The target is a bacterial DinB-like domain-containing protein, and the sequence used here may be only one domain of it. Its site combines a helical surface with a loop at the C-terminal end of that sequence. The binder is an antibody Fv, numbered sequentially along each chain rather than by an antibody convention.

Target sequence: MNAVEAIKNSLAVSDMIWQSYVDDLSDEDFFKRPAENVNHIAWQLGHLIASEHQIIDGVCPGAMPELPEGFARKHSTETAGTDDSAAFLTKSQYVQLAQQQRQATLDALAGLSETDLDKPGPEGMEQIAPTVGATFSMQAAHYLMHAGQWVVLRRTLGKPPLF

Starting design: VH: EVQLVQSGAEVKKPGESLKISCKGSGYQFEVGPAGWVRQMPGKGLEWMGIIMIVFDETRYSPSFQGQVTISADKSISTAYLQWSSLKASDTAMYYCARYSIAMRAFNFWGQGTLVTVSS VL: DIVMTQSPDSLAVSLGERATINCKSSQSLYSEDDGINYLAWYQQKPGQPPKLLIYWASTRESGVPDRFSGSGSGTDFTLTISSLQAEDVAVYYCQQTLEYPLTFGQGTKVEIK

In silico complex, binder last:
Amino acid sequence: MNAVEAIKNSLAVSDMIWQSYVDDLSDEDFFKRPAENVNHIAWQLGHLIASEHQIIDGVCPGAMPELPEGFARKHSTETAGTDDSAAFLTKSQYVQLAQQQRQATLDALAGLSETDLDKPGPEGMEQIAPTVGATFSMQAAHYLMHAGQWVVLRRTLGKPPLF
Amino acid sequence: EVQLVQSGAEVKKPGESLKISCKGSGYQFEVGPAGWVRQMPGKGLEWMGIIMIVFDETRYSPSFQGQVTISADKSISTAYLQWSSLKASDTAMYYCARYSIAMRAFNFWGQGTLVTVSS
Amino acid sequence: DIVMTQSPDSLAVSLGERATINCKSSQSLYSEDDGINYLAWYQQKPGQPPKLLIYWASTRESGVPDRFSGSGSGTDFTLTISSLQAEDVAVYYCQQTLEYPLTFGQGTKVEIK
């Protein structure tokens, strides 16, 4: 297994886990907070989508398809306390956008050589993504960091923790 | 929008090999396990096995272990069911289905592939 | 292997009347860790692939009409069609998904009387 394959596998496992966590959730569930002072899933997934878009486009310019107008701002720290469901998308729309951006991430990764992966990652992110390869790997970890909070909501709803 | 499209009907003779396919679309293919189910003419459903595509790991029903091969090709979003040597008793409808880990149930099904094996 | 036994093998029910299908497992399907009975119900209309109706013994899949309900726990489960419609003519299967192999019941054919 080479480095590109290893990163692809990490992304696939991350996707299996977070998508399973939301598969049986309703649109209403997407606007419930896992705990006090924790953002609801709609915001968290939108944040993950916007973050992946920005970061991967930074190391592979032009790789990422456009997001809806104002999407990154709507899922920023400035909107983290917003409970108005009208400001957000449906579950189906978030899942589709996440899958679209991930496909572009995978396409970009497939075009990289092993030596490309050793090149410096994004400026300002040296401590968590020092290389291009680490930058791609971080997308899997970032999703799982948020998905772990969703288990708290699942337990509150009486749903199995799955993993 | 989730679709599982299976390869077309097959007419074969005993002893021939066969590989039938199931192409998934409208979802990230490798995320969801894929299962195969046999239905003999006029009979009920029989679970044949499942592939956890992310891990490339298969589990077979004891009745089918060593009788068929289940595999997948992530690059073309396709799962396969394969026989090295068909028997007349393999005449049946074969369904592929997507497994939901959350629901622990097969929530999307292909249209089926009719396999007829006759001398 | 967990054996799944359905009863009856077939039934005929008048339109608008209640249909009741039983499914019994050779072992408990209750997961103590999850608090869930891993039992699914499927509908297979003539000439069509199966369709998921119920998962976790009693939870309806999206788009399934309210007249379908699942109940039971442990080893004894029931699918109820509260007011049979013409489009409900099908074979119904239970399946356990607690452990491999993921075994089906033999099926129950529902017809209009």

All structures and effects described here are computed predictions, plausible but untested by experiment.

In the starting design, the heavy chain covers the helical surface. Heavy-chain Val31, Val54, Phe55 and Ile101 gather around target Met16, heavy-chain Gln28 hydrogen-bonds to target Asp15 and Gln19, and heavy-chain Ser100 hydrogen-bonds to target Asp23. Light-chain Asp34, Ile36 and Trp56 meet the target loop at Pro160. Each mutant is made from, and compared with, the best design so far, called the working design.

Heavy-chain I101M, in CDR-H3, is computed to be strongly unfavorable. The original isoleucine rests against target Met16, whereas the mutant cannot be placed reliably on the target. Both side chains are hydrophobic, so the difference may lie in shape, with branched isoleucine offering a firmer surface than flexible methionine. Isoleucine stays.

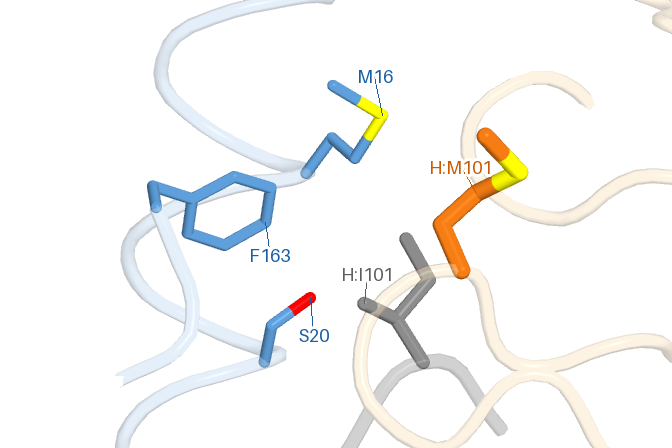
Heavy-chain I101M is shown with target Met16, Ser20 and Phe163, with the old side chain in gray, the new one in orange and the target residues in blue. Throughout, dashed lines are the polar contacts of just the one model drawn; a bond that most other predictions lack is treated as absent in the text.

With heavy-chain S100I, one position earlier in the same loop, predicted binding is much weaker. Serine hydrogen-bonds to target Asp23, and the mutant has no dependable binding geometry. A likely cause is the replacement of a small hydroxyl group with nonpolar bulk beside a carboxylate. The starting design remains the working design.

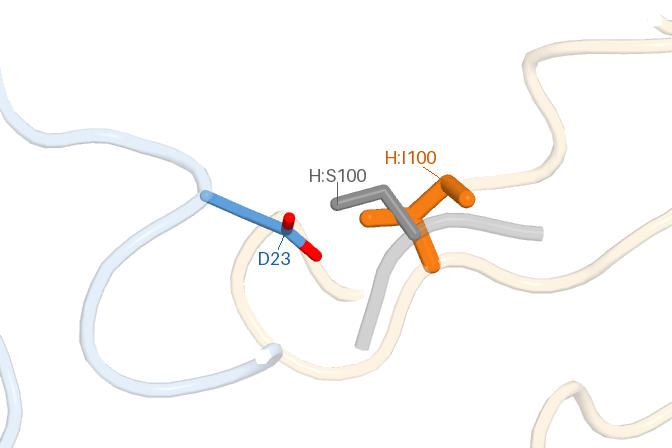
Heavy-chain S100I is shown with target Asp23.

Heavy-chain M103R, also in CDR-H3, is expected to enhance affinity. Methionine only grazes target Asp23, while arginine forms a salt bridge with it. A long, positively charged side chain suits this acidic part of the site, and the gain plausibly comes from turning a marginal contact into a definite one. The mutation enters the working design.

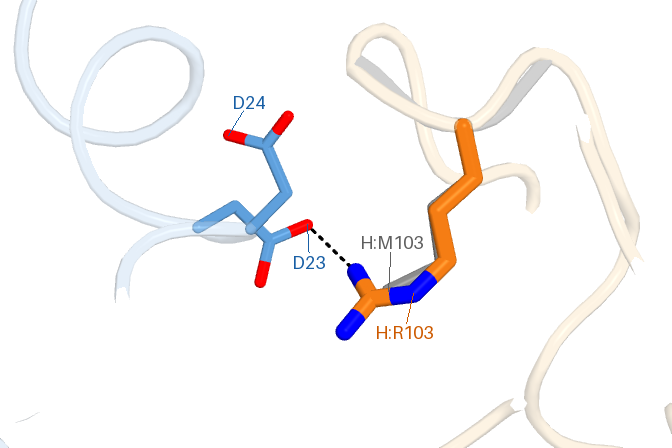
Heavy-chain M103R is shown with target Asp23 and Asp24.

When heavy-chain G32W is introduced into CDR-H1, predicted affinity increases. Glycine makes no persistent contact with the target, but tryptophan lies against target Gln19 and Asp23 and hydrogen-bonds to Gln19. The indole combines a broad face with a hydrogen-bond donor, which appears to suit this polar stretch of helix. It is carried forward alongside heavy-chain Arg103.

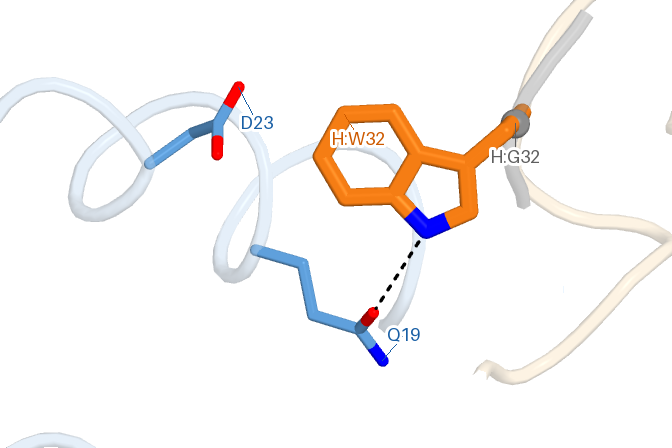
Heavy-chain G32W is shown with target Gln19 and Asp23.

The neighboring mutation, heavy-chain V31F, is expected to reduce affinity sharply. Valine sits against target Ala12, Asp15 and Met16, and with phenylalanine no trustworthy complex emerges. Since valine already reaches the helix, an aromatic ring probably needs more room than is available. The working design keeps valine.

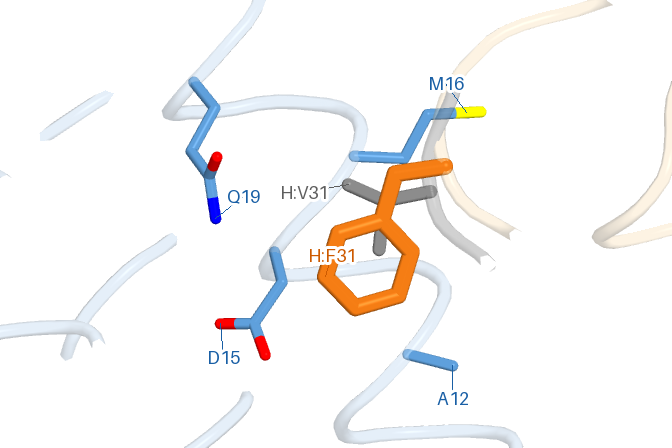
Heavy-chain V31F is shown with target Ala12, Asp15, Met16 and Gln19.

Heavy-chain R103L leaves predicted affinity about the same. The salt bridge to target Asp23 disappears, and leucine instead leans on target Asp24. Positive charge is therefore apparently not essential here, and either a salt bridge or steady packing may improve on the glancing contact of the original methionine. With no clear gain from leucine, arginine is retained.

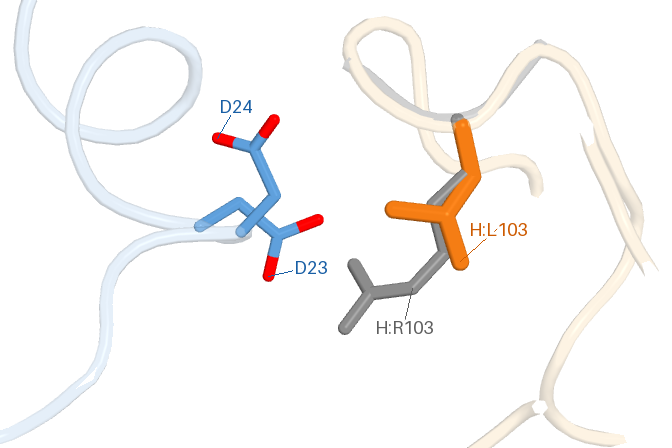
Heavy-chain R103L is shown with target Asp23 and Asp24.

A mutant combining heavy-chain W32D and F55A with light-chain D34E is computed to be highly unfavorable. In the working design, the tryptophan engages target Gln19 and Asp23, the CDR-H2 phenylalanine covers target Val13 and Met16, and the CDR-L1 aspartate touches target Pro160. The mutant's position on the target is uncertain. Removing two aromatic surfaces and bringing a negative charge near target Asp23 could both be costly, but the three effects cannot be separated. None of the mutations is kept.

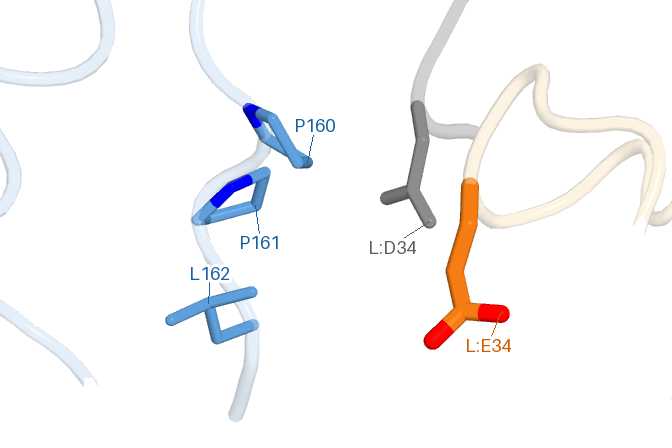
Light-chain D34E is shown with target Pro160, Pro161 and Leu162.

Heavy-chain A34I, M52W and T58A, made together, are expected to help. Position 34 in CDR-H1 and position 58 in CDR-H2 have no lasting target contact before or after mutation. At position 52, in CDR-H2, methionine likewise has none, but tryptophan reaches target Met16. Added aromatic cover for that hydrophobic side chain is a plausible explanation, although no mutant isolates it and the other two mutations could act through loop shape. All three join the working design.

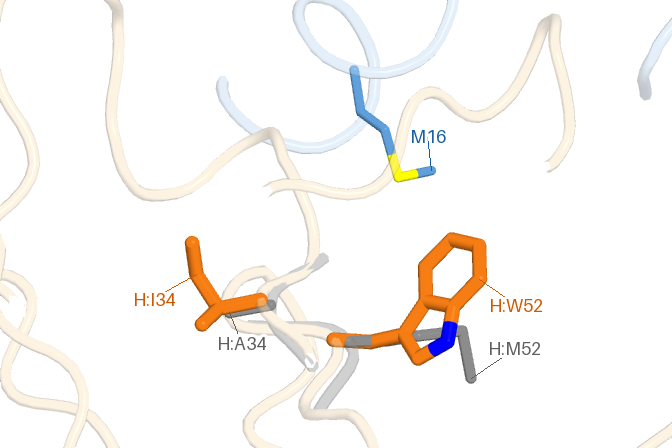
Heavy-chain M52W and A34I are shown with target Met16.

Light-chain I36V, in CDR-L1, is computed to be roughly neutral. Both residues contact target Pro160. Valine is one carbon smaller but keeps the branched, nonpolar character, which seems sufficient against the proline ring. The working design retains isoleucine.

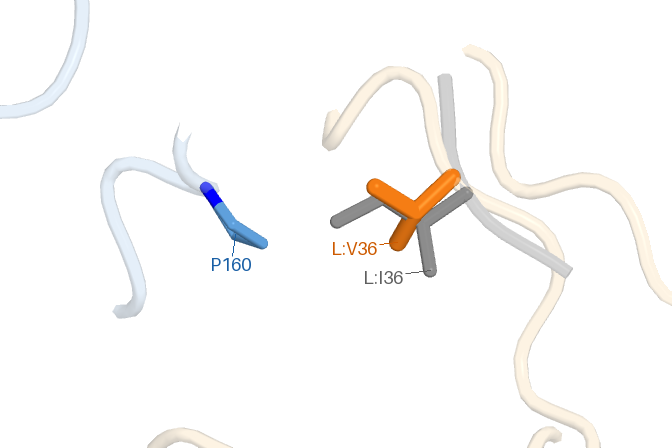
Light-chain I36V is shown with target Pro160.

With heavy-chain V31I, predicted binding is essentially unchanged. Isoleucine preserves the contacts with target Ala12, Asp15 and Met16 and also reaches target Gln19, but heavy-chain Trp32 loses its hydrogen bond to that same glutamine. The gain and loss may cancel, illustrating how a new contact can come at a neighbor's expense. Valine stays in place.

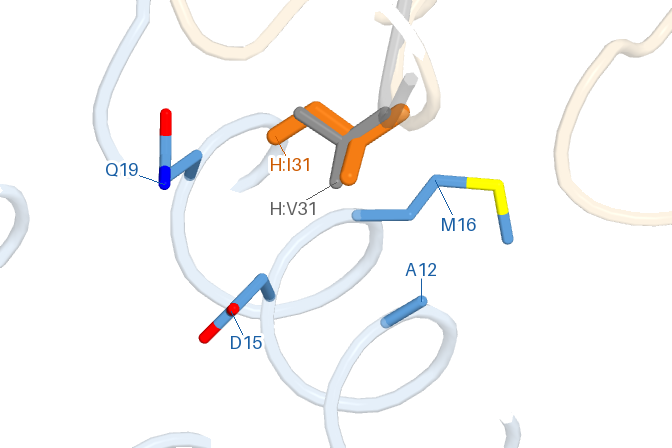
Heavy-chain V31I is shown with target Ala12, Asp15, Met16 and Gln19.

Heavy-chain I101Y is expected to hurt. In the working design, isoleucine touches target Met16 and Ser20 on the helix and Phe163 in the terminal loop. Tyrosine keeps target Phe163 and adds Leu162, but gives up both helical contacts. Together with the methionine result, this suggests that the shape of isoleucine is well suited to spanning the two parts of the site. The mutation is not adopted.

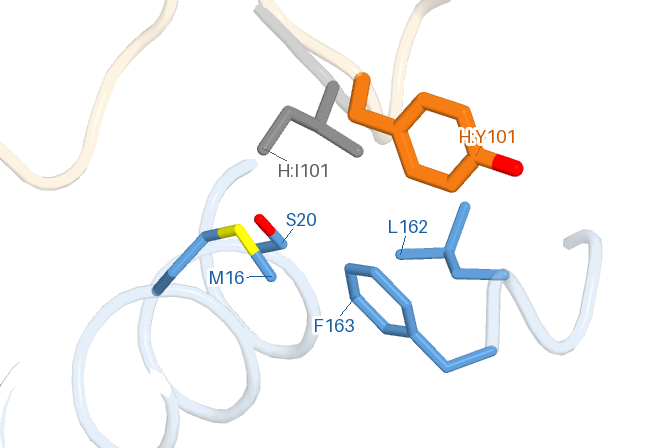
Heavy-chain I101Y is shown with target Met16, Ser20, Leu162 and Phe163.

For light-chain D34N, predicted affinity decreases. Aspartate and asparagine both lie against target Pro160, so the contacts do not explain the difference. The mutation removes a negative charge with little change in size, and a longer-range attraction to target Lys159 is conceivable but remains conjecture. Aspartate is retained.

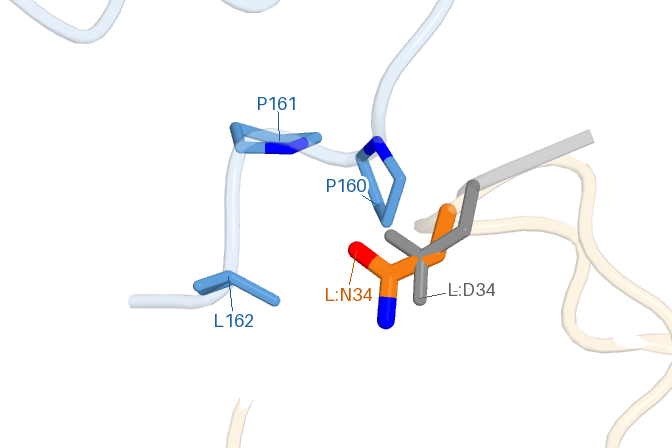
Light-chain D34N is shown with target Pro160, Pro161 and Leu162.

Heavy-chain S100V is expected to reduce affinity greatly. Valine cannot supply the side-chain hydrogen bond to target Asp23, and, as with isoleucine, no reliable bound arrangement is found. That the smaller residue also fares badly points toward a need for the hydroxyl, although both replacements are beta-branched and could also crowd or distort the loop. Serine remains.

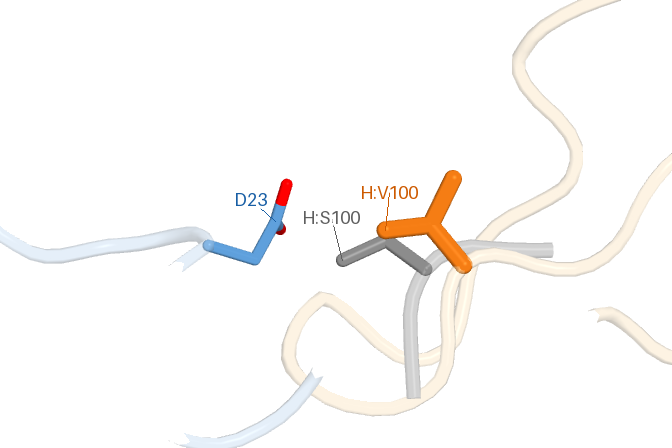
Heavy-chain S100V is shown with target Asp23.

When heavy-chain V31N is combined with light-chain I36M and W56Y, predicted binding is weaker. Asparagine keeps target Asp15 and Met16 but loses Ala12, methionine still meets target Pro160, and the CDR-L2 tyrosine holds Pro160 but no longer reaches Lys159. Elsewhere, heavy-chain Gln28 gains contact with target Gln99 and heavy-chain Arg104 hydrogen-bonds to the backbone of target Leu162, while heavy-chain Ala102 loses its contact with that leucine. The lost packing may outweigh these additions, though no single mutation can be blamed. The working design is unchanged.

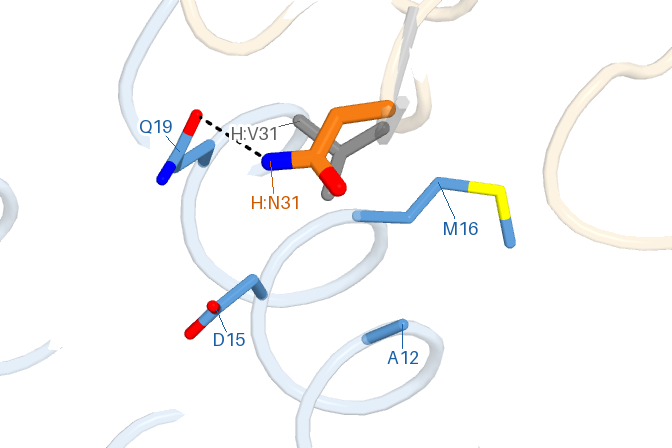
Heavy-chain V31N is shown with target Ala12, Asp15, Met16 and Gln19.

The combination of heavy-chain V31T, S100P and R103D is computed to be very unfavorable. The mutant cannot be positioned with any certainty, so an explanation must rest on the earlier contacts. Threonine adds polarity where valine meets target Ala12, Asp15 and Met16. Proline removes the hydroxyl that serine offers target Asp23 and constrains the backbone, while aspartate replaces the salt-bridge partner of Asp23 with a like charge. Disruption around that residue is a reasonable inference, but the individual contributions are unknown, and all three mutations are discarded.

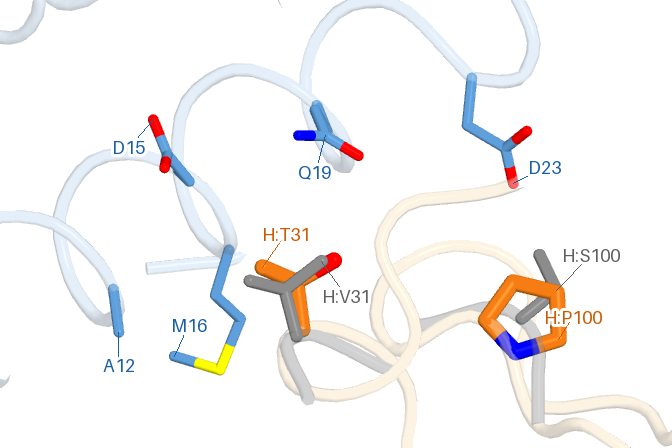
Heavy-chain V31T and S100P are shown laid onto the working design's pose, with target Ala12, Asp15, Met16, Gln19 and Asp23.

The best design overall carries heavy-chain G32W, A34I, M52W, T58A and M103R, with the light chain unaltered. Its predicted binding is much stronger than that of the starting design, and its interface is modelled with confidence.

Final design: VH: EVQLVQSGAEVKKPGESLKISCKGSGYQFEVWPIGWVRQMPGKGLEWMGIIWIVFDEARYSPSFQGQVTISADKSISTAYLQWSSLKASDTAMYYCARYSIARRAFNFWGQGTLVTVSS VL: DIVMTQSPDSLAVSLGERATINCKSSQSLYSEDDGINYLAWYQQKPGQPPKLLIYWASTRESGVPDRFSGSGSGTDFTLTISSLQAEDVAVYYCQQTLEYPLTFGQGTKVEIK

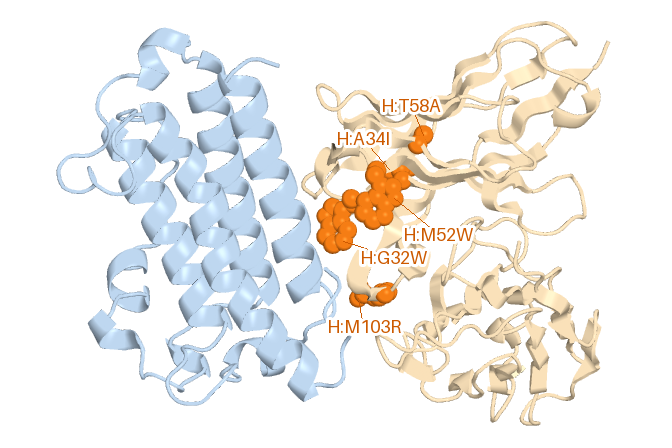
The whole final complex is shown with the target in pale blue, the binder in pale orange and the side chains that differ from the start as orange spheres.

Against this target, the predictions favor a hydrophobic enclosure of Met16, formed by heavy-chain Val31, Trp52, Phe55 and Ile101, with heavy-chain Val54 covering target Ala12 and Val13 nearby. Trp52 is supported only in company with heavy-chain Ile34 and Ala58. Heavy-chain position 31 suits a compact aliphatic residue, valine or isoleucine, and position 101 prefers isoleucine. Along the polar stretch from target Asp15 to Asp24, the favored design uses heavy-chain Gln28, Trp32 and Ser100 as hydrogen-bonding partners, with arginine or leucine serving about equally at position 103. At target Lys159 and Pro160, it keeps light-chain Asp34 and Trp56 and accepts isoleucine or valine at position 36. The predictions argue against phenylalanine at heavy-chain position 31, branched nonpolar residues at 100, methionine or tyrosine at 101, and replacing light-chain Asp34 with its neutral amide.